A binder for this site on a gammaproteobacterial Sel1 repeat family protein must cover aromatic and aliphatic side chains spread across several helices while accommodating the charged residues among them. All structures and outcomes described here are computed predictions, not experimental measurements.

Target sequence: MTSAKTALLFATSLTAFTTLAGQPLPAPTASSELSYEAYVSSTKPIKCLYGYAAEKVGDHDAAIAIFEDCIERFNSVYSMIWLAQIYDTGVGIPRDERKATALMRRGALTDDEAGYSALAKYHYGIALIEGKGTAVDRTAGINWLKKASAAGVEEATSYLDTLN

Starting binder, 63 residues: MEVFKKIIKAVEDENIDISLIISSMFFIYEGTKGDDSKEAKNIRIQFLSRLWNFDIRQRKKKQ

Each design is compared with the parent sequence, the best one up to that point.

## Design 1: positions 46, 49 and 51

According to the model, combining tyrosine in place of Gln46, arginine in place of Ser49 and methionine in place of Leu51 likely diminishes binding greatly. Arg49 turns a hydrogen bond with target Glu155 into a salt bridge, but binder Arg50 loses its bridge to target Glu154, and Met51 loses target Tyr52. These losses may outweigh the gain.

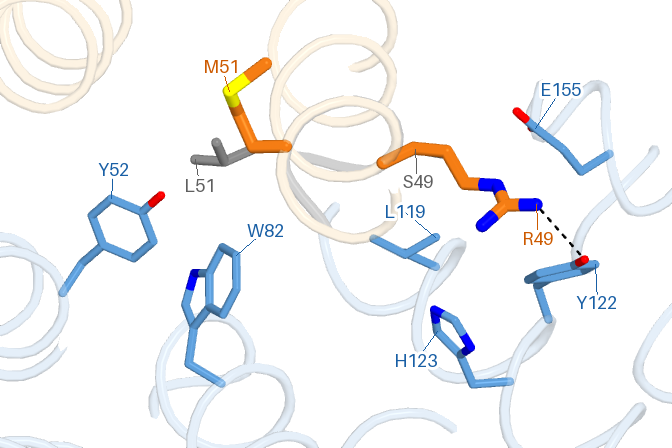
Arginine in place of Ser49 and methionine in place of Leu51 (old side chains gray, new orange), with target Tyr52, Trp82, Leu119 and Glu155 (blue). The close-ups each come from a single predicted structure, whose polar contacts are dashed; the text follows the consensus of the predictions, so the two can differ.

## Design 2: positions 18, 30 and 59

Together, tyrosine in place of Ile18, aspartate in place of Glu30 and lysine in place of Arg59 greatly weaken the predicted interaction. Lys59 keeps the salt bridge to target Glu55, but position 18 leaves target Lys56. The binder shifts, also losing contact with target Gly115 and Ile81 at its Lys41 and Leu48, respectively. New contacts with target Gln85 apparently do not compensate.

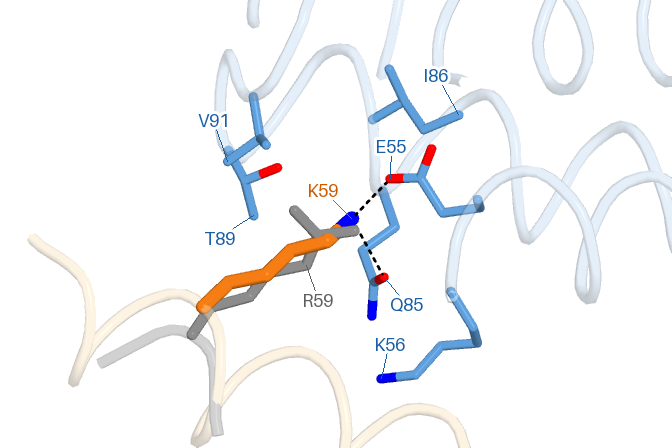
Lysine in place of Arg59, with target Glu55, Gln85, Thr89 and Val91.

## Design 3: positions 20 and 36

With glutamate in place of Leu20 and tyrosine in place of Asp36, the modelled interaction gains strength. Tyr36 rests against target Glu113 without aspartate's negative charge, plausibly relieving repulsion. Position 20 has no stable contact before or after, although the binder moves. Both substitutions are carried forward.

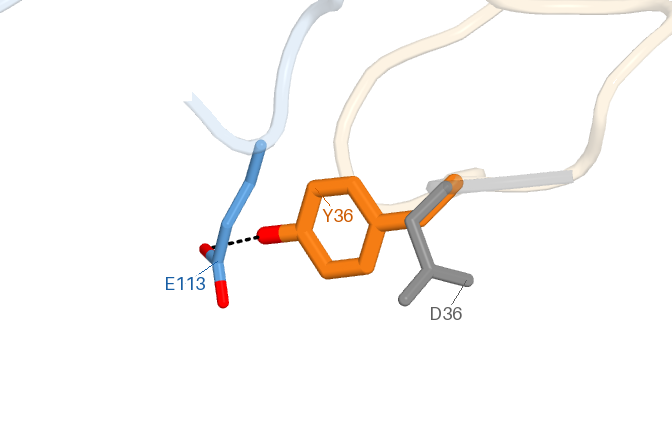
Tyrosine in place of Asp36 beside target Glu113, with the old binder laid onto the new pose.

## Design 4: positions 23 and 45

The variant with aspartate in place of Ser23 and glutamate in place of Ile45 is predicted to be a severely compromised binder. Glu45 still lies against target Gly115, where burying a carboxylate is probably costly, and Asp23 only grazes target Leu25. A new salt bridge from binder Arg50 to target Glu155 appears insufficient.

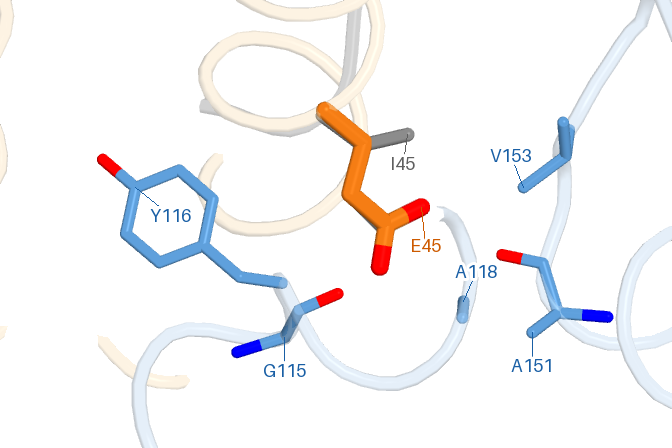
Glutamate in place of Ile45, with target Gly115, Tyr116 and Ala118.

## Design 5: position 50

By the model's account, lysine in place of Arg50 likely has little effect on binding. Both side chains are positive and only brush target Glu154 in this pose. The parent sequence stands.

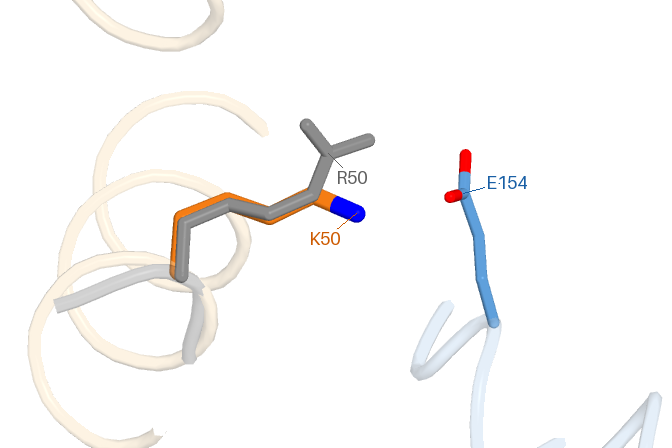
Lysine in place of Arg50, with target Glu154.

## Design 6: positions 3 and 31

The joint effect of isoleucine in place of Val3 and glutamate in place of Gly31 is to strengthen the predicted interaction. The larger Ile3 reaches target Ala21 and Gln23, and binder Ser24 now meets target Leu20. Glu31 makes no lasting contact but may support its helix better than glycine. Both substitutions are retained.

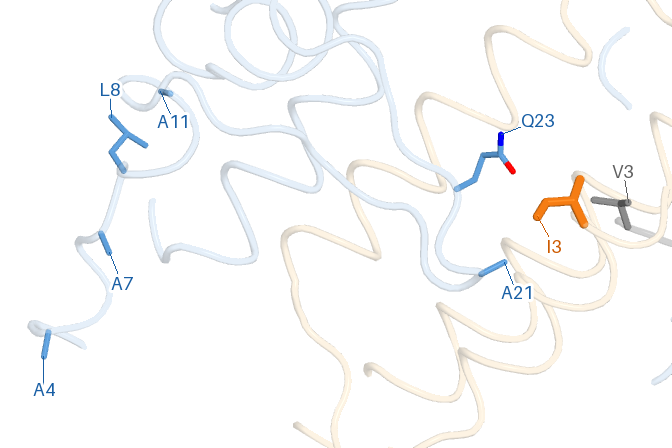
Isoleucine in place of Val3, with target Ala21 and Gln23.

## Design 7: positions 30, 48 and 53

With tryptophan in place of Glu30, valine in place of Leu48 and aspartate in place of Asn53, the computed interaction roughly keeps its strength. Trp30 settles against target Ile46, and binder Arg50 pairs with target Glu155. Conversely, Val48 loses target Ile81, and Asp53 exchanges a hydrogen bond to target Glu155 for a like-charge approach. Gains and losses may cancel, and the parent sequence is unchanged.

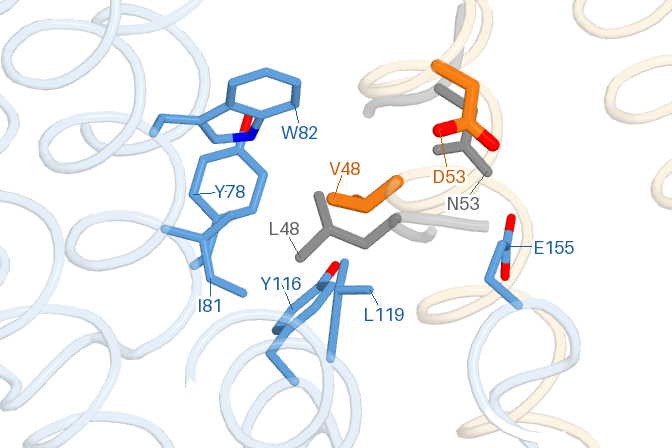
Valine in place of Leu48 and aspartate in place of Asn53, with target Ile81, Trp82 and Glu155.

## Design 8: position 17

The variant with threonine in place of Asp17 behaves in the model as an improved binder and becomes the parent sequence. Neither loop residue holds a target contact. The binder shifts, bringing its Met25 onto target Leu49 while its first helix loses some packing. The contacts do not clearly explain the gain.

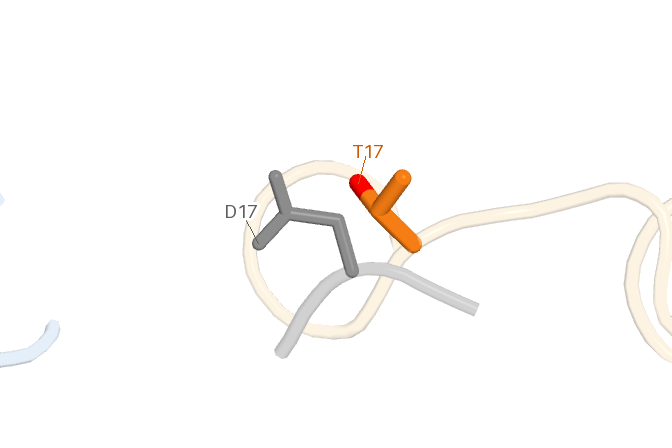
Threonine in place of Asp17, with no target residue near enough to draw.

## Design 9: positions 22 and 36

The model suggests that glutamine in place of Ile22 with isoleucine in place of Tyr36 has little effect on binding. Gln22 still meets target Tyr52 and Ala53, and Ile36 still meets target Glu113. This preserved packing may suffice, although binder Asp55 loses its hydrogen bond to target Tyr52. Neither substitution is kept.

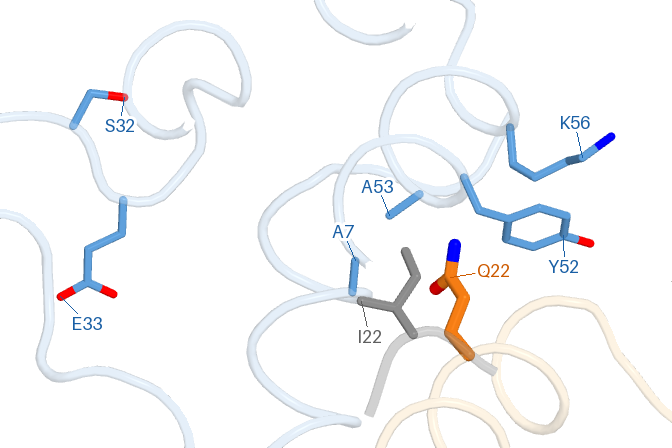
Glutamine in place of Ile22, with target Tyr52, Ala53 and Lys56.

## Design 10: position 53

Lysine in place of Asn53 leaves the predicted interaction essentially alone and is not retained. A salt bridge replaces the hydrogen bond to target Glu155, perhaps gaining little once the cost of stripping water from the charges is paid.

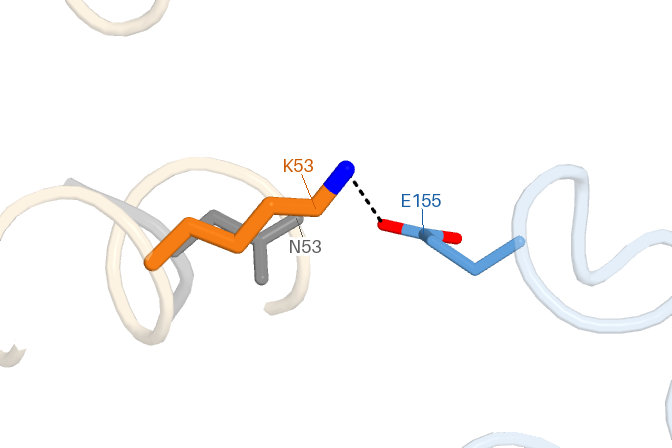
Lysine in place of Asn53, with target Glu155.

## Design 11: positions 36 and 41

With phenylalanine in place of Tyr36 and arginine in place of Lys41, the modelled interaction is about as strong as that of the parent sequence, which stands. These conservative substitutions preserve contacts with target Glu113 and Gly115, respectively, suggesting that the tyrosine hydroxyl is dispensable.

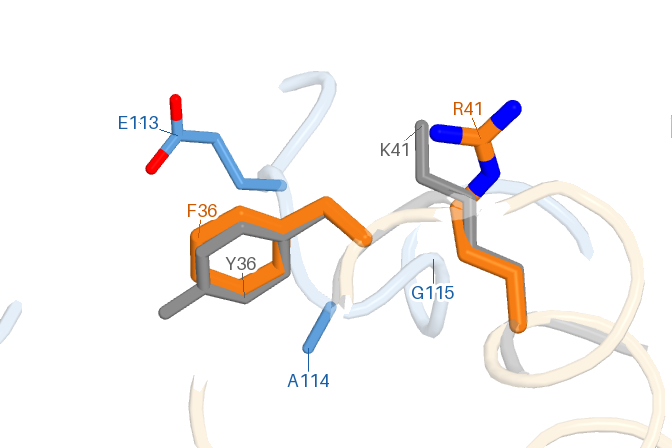
Arginine in place of Lys41 and phenylalanine in place of Tyr36, with target Glu113, Ala114 and Gly115.

## Design 12: positions 6, 36 and 51

Arginine in place of Lys6, threonine in place of Tyr36 and valine in place of Leu51 yield a binder predicted to be improved. Val51 keeps target Tyr52 and Trp82, Thr36 stays uncharged beside target Glu113, and Arg6 grazes target Leu14. The pose shifts, bringing binder Trp52 onto target Trp82 and binder Ser23 onto target Phe17. The smaller valine may permit this, but its effect is not isolated. All three are carried forward.

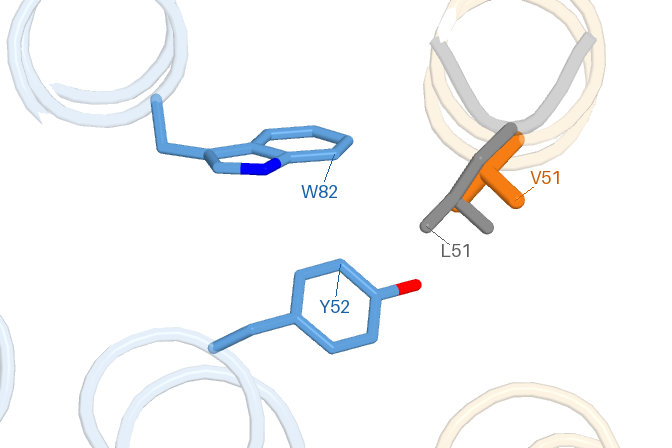
Valine in place of Leu51, with target Tyr52 and Trp82.

## Design 13: positions 6, 26 and 31

According to the model, lysine in place of Arg6, leucine in place of Phe26 and lysine in place of Glu31 likely make little difference to binding. Leu26 still covers target Ile46, Leu49 and Tyr50, so that patch may not require an aromatic partner. The lysines make little or no contact. The parent sequence stands.

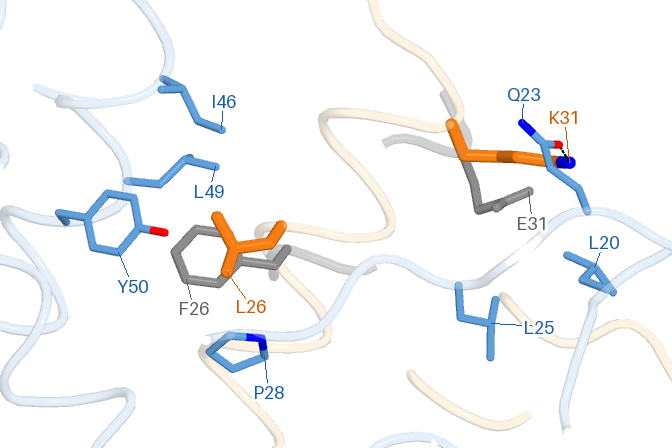
Leucine in place of Phe26 and lysine in place of Glu31, with target Pro28, Ile46, Leu49 and Tyr50.

## Design 14: positions 20, 23 and 44

Together, aspartate in place of Glu20, threonine in place of Ser23 and glutamate in place of Arg44 sharply weaken the predicted interaction. The Glu44 side chain cannot donate arginine's hydrogen bond to the backbone of target Ala114, and positions 20 and 23 both lose target Phe17. Either loss could contribute.

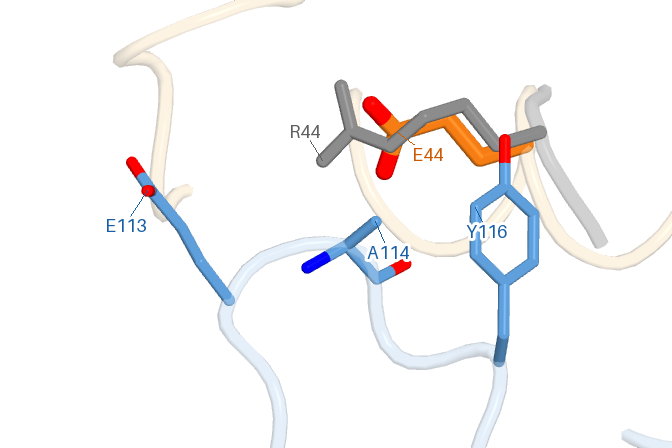
Glutamate in place of Arg44, with target Glu113, Ala114 and Tyr116.

## Design 15: positions 44 and 55

With proline in place of Arg44 and threonine in place of Asp55, the computed interaction loses much of its strength. Pro44 forfeits the hydrogen bond to target Ala114 and may distort its helix. Thr55 touches target Trp82 and Gln85 but gives up the hydrogen bond to target Tyr52 and the salt bridge to target Lys56.

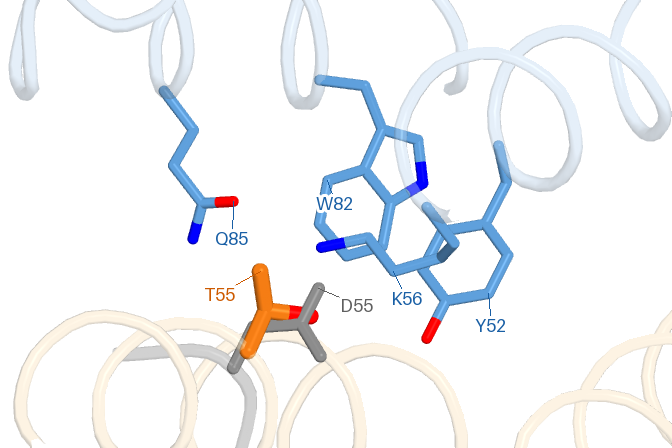
Threonine in place of Asp55, with target Tyr52, Lys56, Trp82 and Gln85.

## Design 16: positions 23 and 44

The variant with asparagine in place of Ser23 and glycine in place of Arg44 behaves in the model as a compromised binder. Gly44 loses the hydrogen bond to target Ala114 and scarcely reaches target Tyr116, while position 23 trades target Phe17 for Pro28. Every design lacking Arg44 fares worse, which suggests that it matters, although it is never substituted alone.

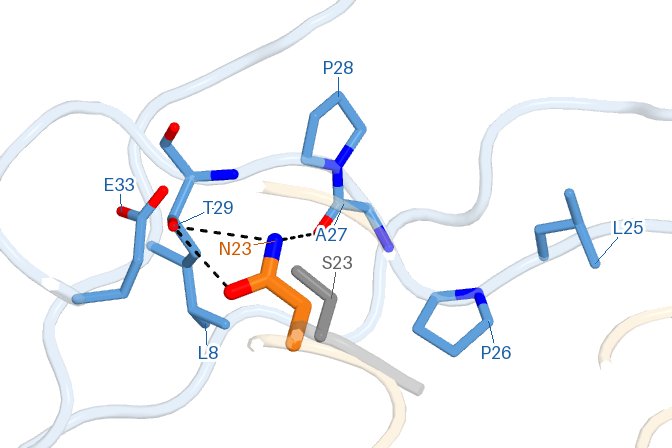
Asparagine in place of Ser23, with target Leu25 and Pro28.

## Overall result

Design 12 is the best overall and is predicted to bind far better than the start. It carries Ile3, Arg6, Thr17, Glu20, Glu31, Thr36 and Val51.

Final sequence: MEIFKRIIKAVEDENITISEIISSMFFIYEETKGDTSKEAKNIRIQFLSRVWNFDIRQRKKKQ

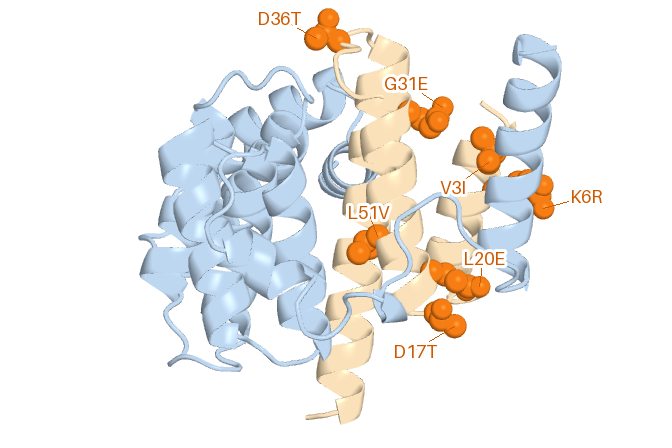
The final complex, with the target pale blue, the binder pale orange and side chains that differ from the start as orange spheres.

The predictions favor a hydrophobic core on the binder's second and third helices. Binder Phe26 and Tyr29 cover target Ile46 and Leu49, binder Ile21, Ile22 and Met25 meet target Tyr52, and binder Leu48, Val51 and Trp52 gather around target Trp82. Around this core, the favored designs keep binder Arg44 against the backbone of target Ala114, binder Asp55 against target Tyr52 and Lys56, and hydrogen-bond donors at positions 49 and 53 facing target Glu155. Binder position 36 appears to accept varied uncharged side chains, and positions 50 and 53 tolerate lysine.

The predictions argue against acidic residues at binder positions 36 and 45, and against giving up the polar contacts of Arg44 or Asp55, although each of these inferences rests on designs with several substitutions.